# Fitting a nanobody to ribosomal protein bS20

A helical surface that mixes hydrophobic side chains with polar and charged ones poses a chemical problem: a binder must cover the greasy parts without stranding polar groups away from water. This site on bacterial small ribosomal subunit protein bS20 is such a surface, with a loop-like tail beside it. All structures and binding changes here come from computation on predicted interfaces, not from measurement.

Target sequence: MANTKSALKRAKIAERNRLRNKSYKSAVKTLMKKYFAAVDTYAANPTAEQKQEVLKHMSEAYSKIDKAVKRGVLHPNNGARKKSKLAQRLKANSQPAAAVQ

Starting nanobody: EVQLLESGGGEVQPGGSLRLSCAASGFNLIFGINSWYRQAPGKQREWVSTISVFEPPAYAESVKGRFTISRDNAKNTLYLQMSSLRAEDTAVYYCATRSYRRGLFLDGGGYDYWGQGTLVTVKP

Backbone model:
């Protein structure tokens, strides 16, 4: 196997992986932004229709984060942190009132 | 396959405390309505508490102020912190979940998945 042929194959694989990783990261970012927007709309007008929109975007973001982690695009700790951020945003809008003081 | 596994039951003196856990697999609890139910011997199963991402936690009147429901999203685990336990709290405790994909609304008969139960005995 020639050194030049092996080097070209490795370069082609590296470029394919770079584009795949960029695509996953971009999709995760986009889905998280759509979710945050859906949560903001729900907070302003809490209807059953808006609950469904929040759930839809949350599911899509969770799924893409999980796939990115499975593919090695995101470190598992990074994936967990992103999911925690999504959950915290919704929790802040539904927390019980603080104890009377 | 969705599985719900309760643990943390046992014997306790009146006024004591227990924490029940419900570890979920095959389903992410944050996408559901999650509840605790209990059934005393010879009685009908009764609702205890519910948590979801859209509503504050809710409790049966008989347990308000004594029980606290919570969910750990990272561990995918539902909890019931029980305090000031009384003899009438003796029961098998079940966790149950309903996927939001089957509907947004809480109902008493529509849970998709149930655990096997964990026994709580409050001694006289």
């Amino acid at each position: 196997m020639a050194n030049t042929k092996s080097a070209l194959k490795r370069a082609k694989i590296a470029e394919r992986n770079r584009l795949r990783n960029k695509s996953y990261k971009s999709a995760v970012k986009t889905l998280m932004k759509k979710y945050f927007a859906a949560v903001d709309t729900y907070a302003a007008n809490p209807t059953a229709e808006q609950k469904q929109e929040v759930l839809k975007h949350m599911s899509e973001a969770y799924s893409k984060i999980d796939k990115a982690v499975k593919r090695g695009v995101l470190h598992p700790n990074n994936g967990a942190r992103k999911k925690s951020k999504l959950a915290q945003r919704l929790k802040a809008n539904s927390q019980p009132a603080a104890a009377v003081q | 396959e969705v599985q719900l596994l309760e643990s943390g039951g046992g014997e306790v003196q009146p006024g004591g405390s227990l924490r029940l856990s419900c570890a979920a697999s095959g389903f992410n609890l944050i996408f559901g309505i999650n509840s605790w139910y209990r059934q005393a011997p010879g009685k009908q199963r009764e609702w205890v508490s519910t948590i979801s991402v859209f509503e504050p936690p809710a409790y049966a009147e008989s347990v308000k102020g004594r029980f606290t429901i919570s969910r750990d999203n990272a561990k995918n685990t539902l909890y019931l912190q029980m305090s000031s336990l009384r003899a009438e709290d003796t029961a098998v405790y079940y966790c149950a979940t309903r996927s939001y994909r089957r509907g947004l609304f809480l109902d008493g008969g529509g849970y998709d998945y149930w655990g096997q139960g964990t026994l709580v005995t409050v001694k006289p």

Numbering is sequential along each chain rather than by an antibody scheme. Substitutions always belong to the binder, and each variant is compared with the parent sequence, meaning the best design so far.

## The aromatic contacts of CDR1 and CDR2

If p.Phe54Tyr + p.Leu104Ile is engineered into this binder, the target is predicted to find it a far looser partner. In the parent sequence, Phe54 of CDR2 nestles among target Tyr42, Lys51, Val54, Leu55 and Leu90, while Leu104 of CDR3 covers target Ala48, Lys51 and Gln52. The variant cannot be placed reliably, but burying a new hydroxyl may be costly.

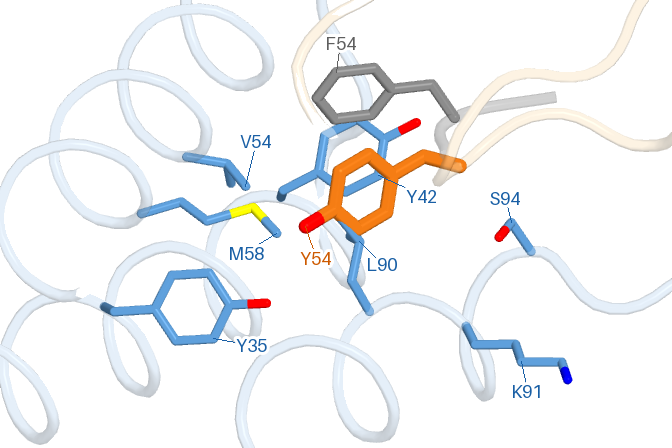
Binder p.Phe54Tyr is overlaid on the parent pose, with the old side chain gray, the new one orange, and target residues including Tyr42, Val54 and Leu90 blue. Only one of the repeated predictions is pictured each time, with dashes for its possible hydrogen bonds; a bond that most other predictions lack is treated as absent in the text.

The p.Phe31Ile + p.Pro56Lys variant, set against the parent sequence, is a much weaker predicted binder. Phe31 of CDR1 lies across target Met58, Ser59 and Tyr62, whereas Pro56 of CDR2 only grazes target Ser94. No dependable pose emerges, perhaps because isoleucine lacks the ring's broad face or because lysine loosens the loop.

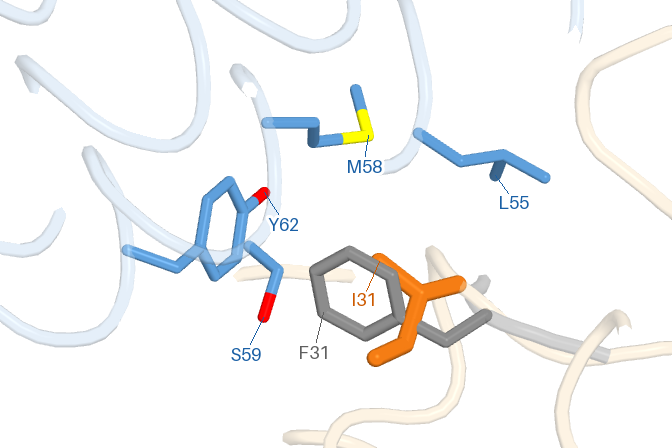
Binder p.Phe31Ile appears with target Met58, Ser59 and Tyr62.

Predicted binding with p.Phe31Tyr + p.Phe54Leu worsens sharply. One of the binder's helix-facing rings gains a hydroxyl, and the other becomes a smaller aliphatic group. The new contacts are uncertain, but even conservative exchanges can spoil close packing.

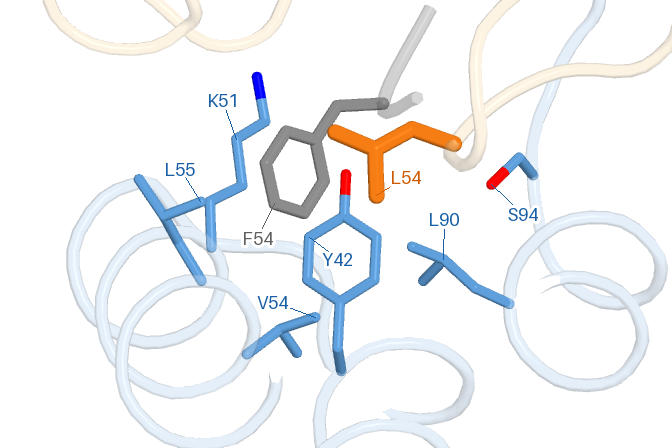
Binder p.Phe54Leu appears with target Tyr42, Leu55 and Leu90.

## Around target Leu90 and Leu55

Our model estimates that p.Val53Ile + p.Leu104Ser leaves binding about unchanged. In CDR2, Ile53 keeps valine's contact with target Leu90 but loses its backbone hydrogen bond to target Ser94. Binder Ser104 gives up leucine's packing and the pose shifts, suggesting that these lost contacts are dispensable or compensated.

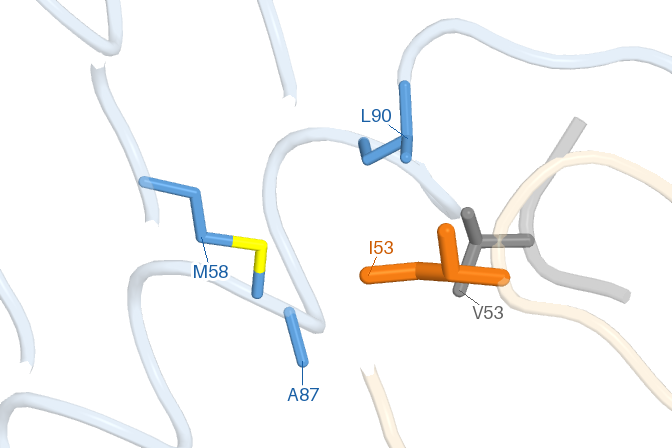
Binder p.Val53Ile appears with target Met58, Ala87 and Leu90.

Computed affinity following p.Val53Phe + p.Arg101Asn turns out far lower. Binder Val53 rests against target Leu90, and Arg101 of CDR3 merely brushes target Ser59. A phenyl ring may be too bulky for valine's place, though there is no trustworthy pose to confirm this.

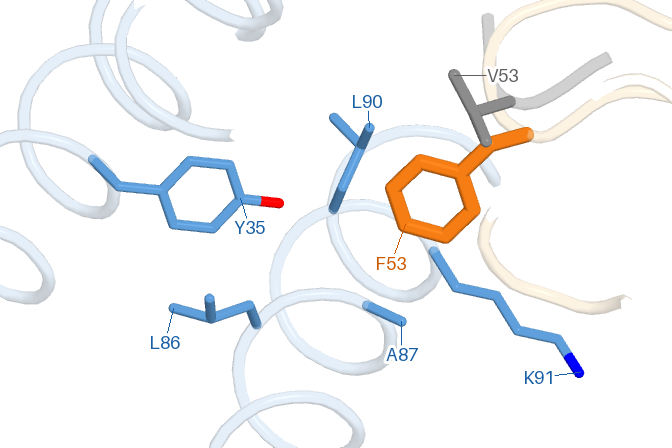
Binder p.Val53Phe appears with target Tyr35, Ala87 and Leu90.

Carrying p.Asn28Val + p.Tyr100His, the binder is expected to attach much less firmly. Asn28 of CDR1 skims target Tyr62, and Tyr100 of CDR3 leans on target Leu55. The variant's placement is unresolved, but the more polar histidine may suit that leucine poorly.

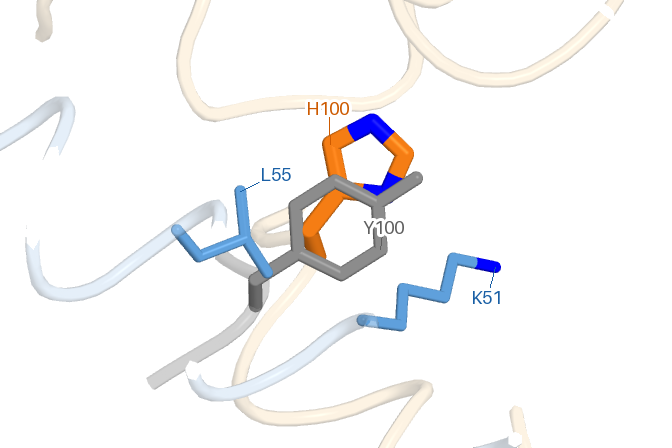
Binder p.Tyr100His appears with target Lys51 and Leu55.

If p.Val53Ile + p.Tyr100Leu is introduced, the target is predicted to find the binder a tighter partner. Binder Ile53 again meets target Leu90 without the bond to Ser94. Binder Leu100 retains the packing against target Leu55 and adds a hydrogen bond from its own backbone to target Gln52. That may explain the gain, though neither substitution is tested alone. Both enter the parent sequence.

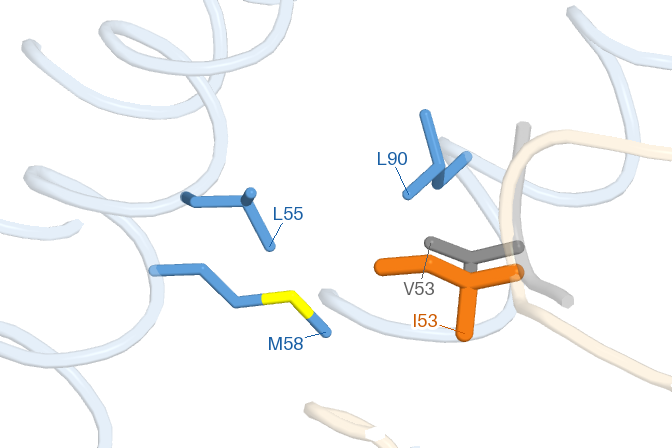
Binder p.Val53Ile appears with target Leu55, Met58 and Leu90.

## The helical face and its margins

The p.Phe31Thr + p.Phe54His variant is modelled as a far weaker binder than the new parent sequence. It finds no convincing pose. Polar groups replace the rings that cover target Met58 and Leu90, plausibly reducing the reward for excluding water there.

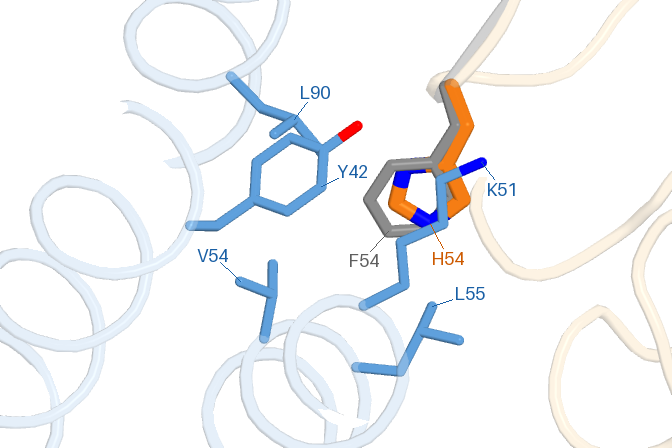
Binder p.Phe54His is overlaid on the parent pose near target Tyr42, Val54 and Leu90.

Predicted binding with p.Ile33Leu + p.Arg102Lys + p.Phe105Tyr improves. Binder positions 33 in CDR1 and 102 in CDR3 make no lasting target contact before or after, and position 105 loses a faint touch on target Ala48. Elsewhere, binder Pro56 now settles against target Pro96. The effect may be indirect, since the substituted residues' contacts do not explain it. All three are carried forward.

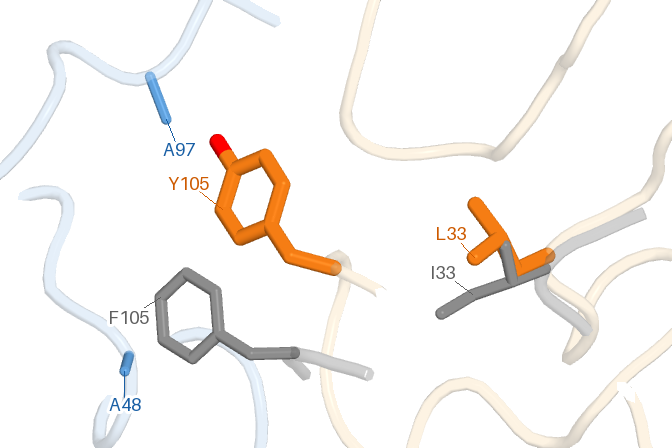
Binder p.Phe105Tyr + p.Ile33Leu appears with target Ala48 and Ala97.

Our model estimates that p.Ile53Thr + p.Phe54Val greatly diminishes binding. Both original side chains press on target Leu90, and both replacements are smaller, with threonine also more polar. No reliable pose results, but the hydrophobic patch is probably left underfilled.

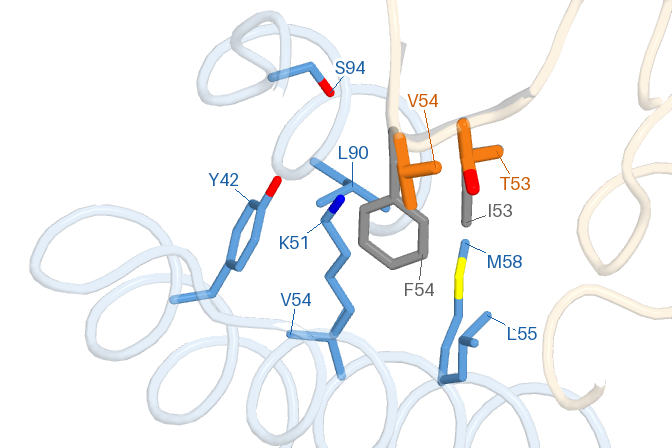
Binder p.Ile53Thr + p.Phe54Val is overlaid on the parent pose near target Tyr42, Met58 and Leu90.

Computed affinity following p.Ile53Val + p.Asp107Ser turns out essentially unchanged. Binder Val53 keeps the contact with target Leu90 and recovers its backbone hydrogen bond to Ser94, while CDR3 position 107 stays unengaged. Valine and isoleucine thus look roughly interchangeable here, and the parent sequence keeps isoleucine.

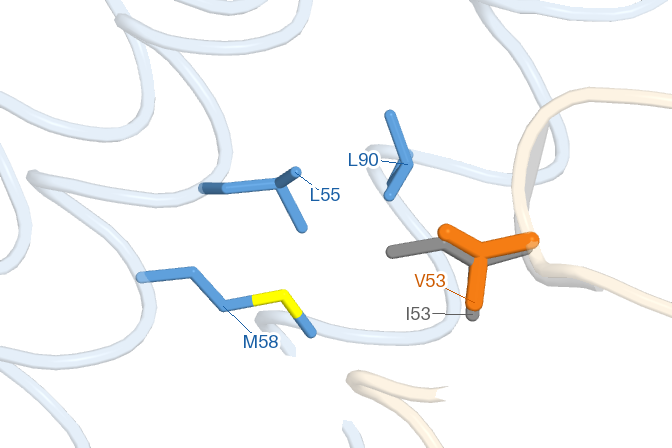
Binder p.Ile53Val appears with target Leu55, Met58 and Leu90.

Carrying p.Phe31Leu + p.Phe54Thr, the binder is expected to attach far less firmly. Both rings that lie against the target helices are gone, and the complex cannot be modelled with confidence. Leucine preserves hydrophobicity but not flatness, and threonine preserves neither.

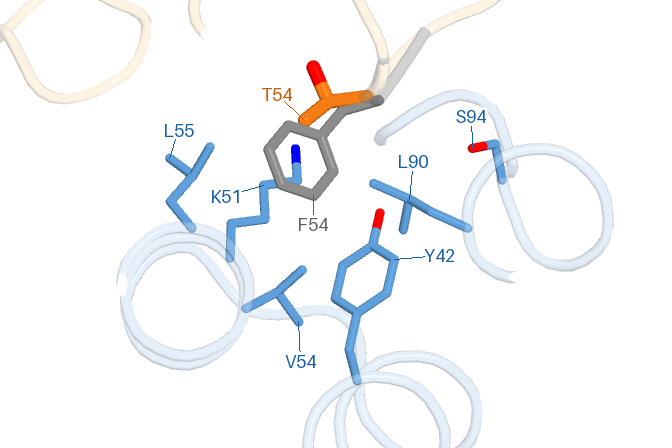
Binder p.Phe54Thr is overlaid on the parent pose near target Tyr42, Leu55 and Leu90.

If p.Ile30Phe + p.Tyr105Asn is built in, the target is predicted to find the binder a much looser partner. In CDR1, Phe30 meets target Met58, Tyr62 and Ala87 just as isoleucine does. Binder position 105 remains unengaged, and framework Trp47 even gains a contact with target Gln101. These contacts do not account for the loss.

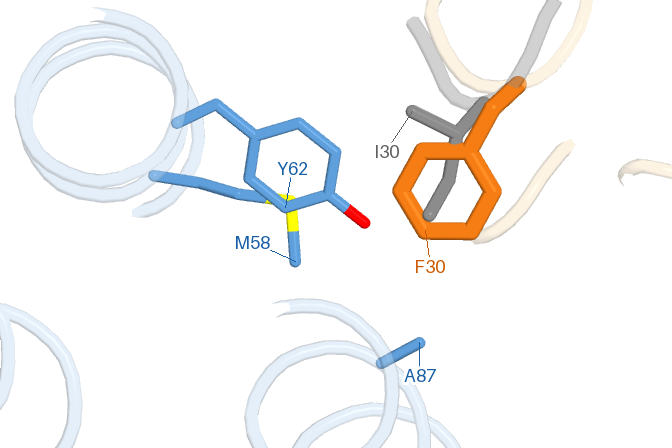
Binder p.Ile30Phe appears with target Met58, Tyr62 and Ala87.

The p.Phe31Trp + p.Arg101Ser + p.Tyr105Trp variant, set against the parent sequence, is a far weaker predicted binder. By now binder Arg101 hydrogen-bonds to target Gln52 and lies along Leu55, while binder Tyr105 has no stable partner. The new pose is uncertain, but serine may lack arginine's reach, and binder Trp31 may crowd target Met58 and Tyr62.

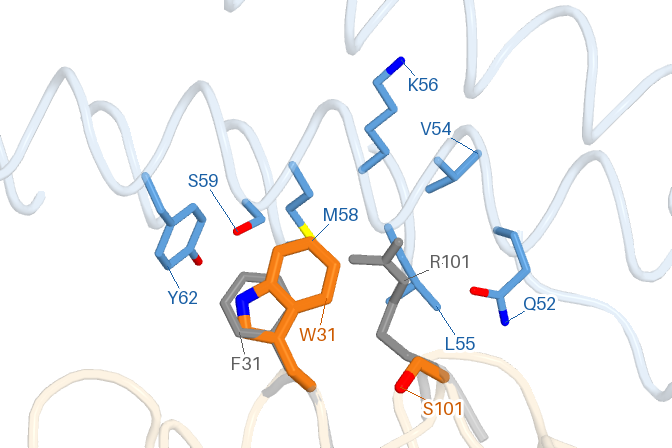
Binder p.Phe31Trp + p.Arg101Ser is overlaid on the parent pose near target Gln52, Leu55, Met58 and Tyr62.

## CDR2 and the target's tail

Modelled binding with p.Ser52Glu + p.Pro56Thr improves. Binder position 52 has no persistent target contact in either form. Binder Thr56 trades proline's packing against target Pro96 for a backbone-to-backbone hydrogen bond with target Gln95 and a hydrogen bond to the backbone of target Ala97. Binder Phe54 also pairs its backbone with that of Gln95, and binder Glu55 now rests on Ala97.

Unlike proline, threonine offers a backbone NH and a hydroxyl, which could help CDR2 align with the tail. The glutamate may contribute too, and both substitutions join the parent sequence.

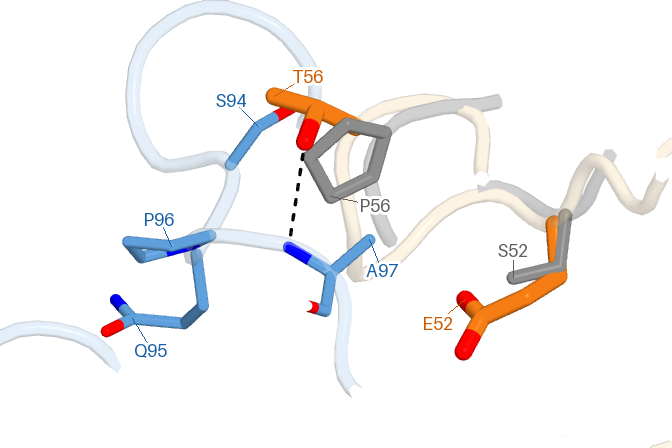
Binder p.Ser52Glu + p.Pro56Thr appears with target Gln95, Pro96 and Ala97.

## The edges of CDR1 and CDR3

Our model estimates that p.Asn28Pro + p.Leu106Ser diminishes binding. Only glancing contacts disappear, those of binder Asn28 with target Tyr62 and binder Leu106 with target Gln101. Proline's restricted backbone may also disturb CDR1.

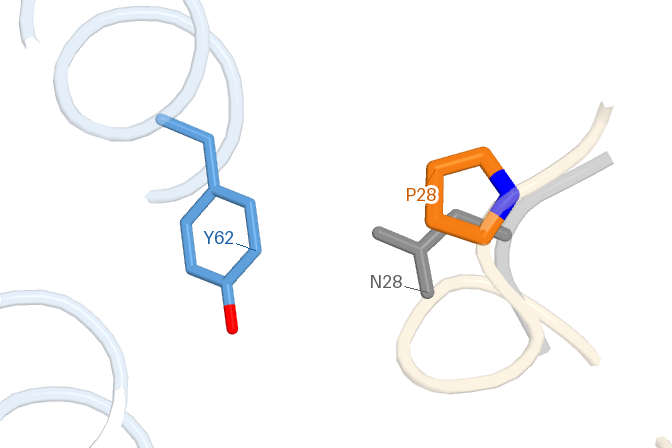
Binder p.Asn28Pro appears with target Tyr62.

Predicted affinity following p.Arg98Tyr + p.Leu106Ser turns out far lower. Binder Arg98, at the base of CDR3, makes no sustained target contact, and binder Leu106 only a marginal one, yet the variant has no credible pose. Arginine may help support the loop's shape.

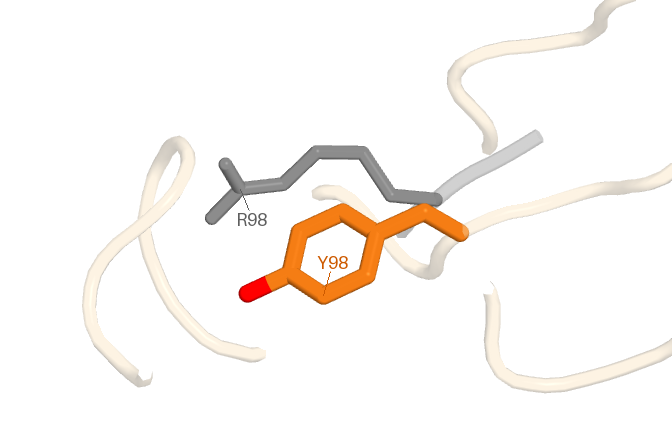
Binder p.Arg98Tyr is shown with no target residue close enough to draw.

Carrying p.Leu104Pro + p.Leu106Ser, the binder is expected to attach with about equal firmness. It gives up Leu104's packing against target Ala48 and Lys51, along with the light touch on target Gln101. Serine seems tolerable at binder position 106, which casts suspicion on its partners in the previous two variants. The parent sequence stays as it is.

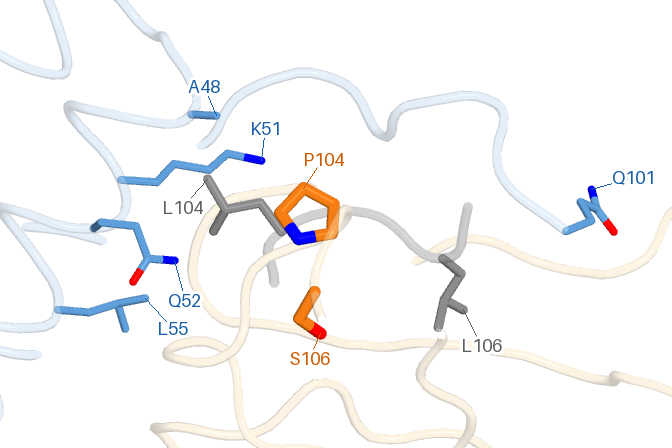
Binder p.Leu104Pro + p.Leu106Ser appears with target Ala48, Lys51 and Gln101.

If p.Asn28Pro + p.Arg98Tyr is engineered in, the target is predicted to find the binder a looser partner. Neither new residue engages the target, and the brush with target Tyr62 is gone. Farther away, binder Thr56 loses its bond to target Ala97, and binder Arg101 comes off target Leu55, consistent with an effect transmitted through loop shape.

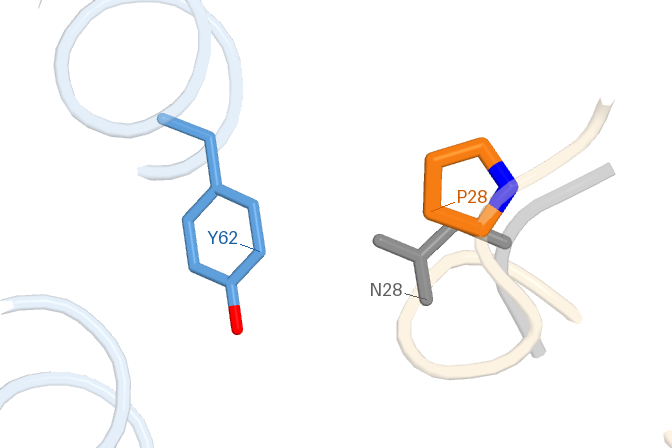
Binder p.Asn28Pro is drawn beside target Tyr62.

## The interface as a whole

The best design carries p.Ile33Leu + p.Ser52Glu + p.Val53Ile + p.Pro56Thr + p.Tyr100Leu + p.Arg102Lys + p.Phe105Tyr. It is predicted to bind far better than the start, with moderate confidence in its modelled interface.

Its sequence: EVQLLESGGGEVQPGGSLRLSCAASGFNLIFGLNSWYRQAPGKQREWVSTIEIFETPAYAESVKGRFTISRDNAKNTLYLQMSSLRAEDTAVYYCATRSLRKGLYLDGGGYDYWGQGTLVTVKP

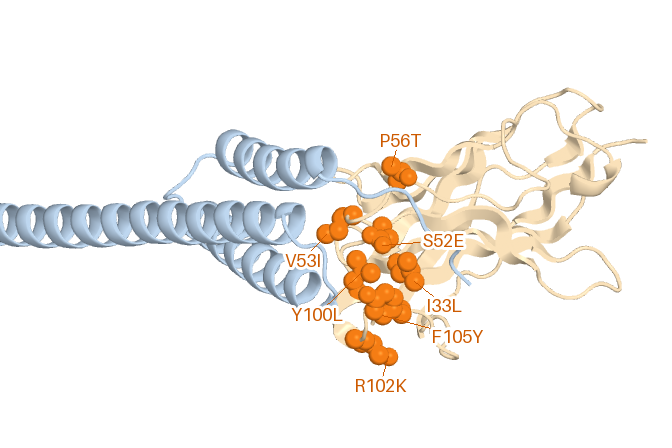
The whole complex shows the target in pale blue, the binder in pale orange, and side chains differing from the start as orange spheres.

The predictions favor a closely fitted hydrophobic core on the binder: Ile30 and Phe31 against target Met58 and Tyr62, valine or isoleucine at position 53 against target Leu90, and Phe54 among target Tyr42, Val54, Leu55 and Leu90. Around that core, they favor binder Leu100 on target Leu55, with binder Arg101 alongside. They also favor binder Thr56, introduced together with Glu52, hydrogen-bonding to the tail's backbone. Binder Glu55 forms a salt bridge with target Lys51, though no variant tests it. Binder positions 104, 106 and 107 appear more forgiving.

The predictions argue against replacing either core phenylalanine, since every such variant fares far worse, although each carries more than one substitution. With the same caveat, they disfavor phenylalanine at binder positions 30 and 53, histidine at 100, proline at 28 and tyrosine at 98. What they reward is a preserved hydrophobic fit to the helices, extended by backbone hydrogen bonds at its edges.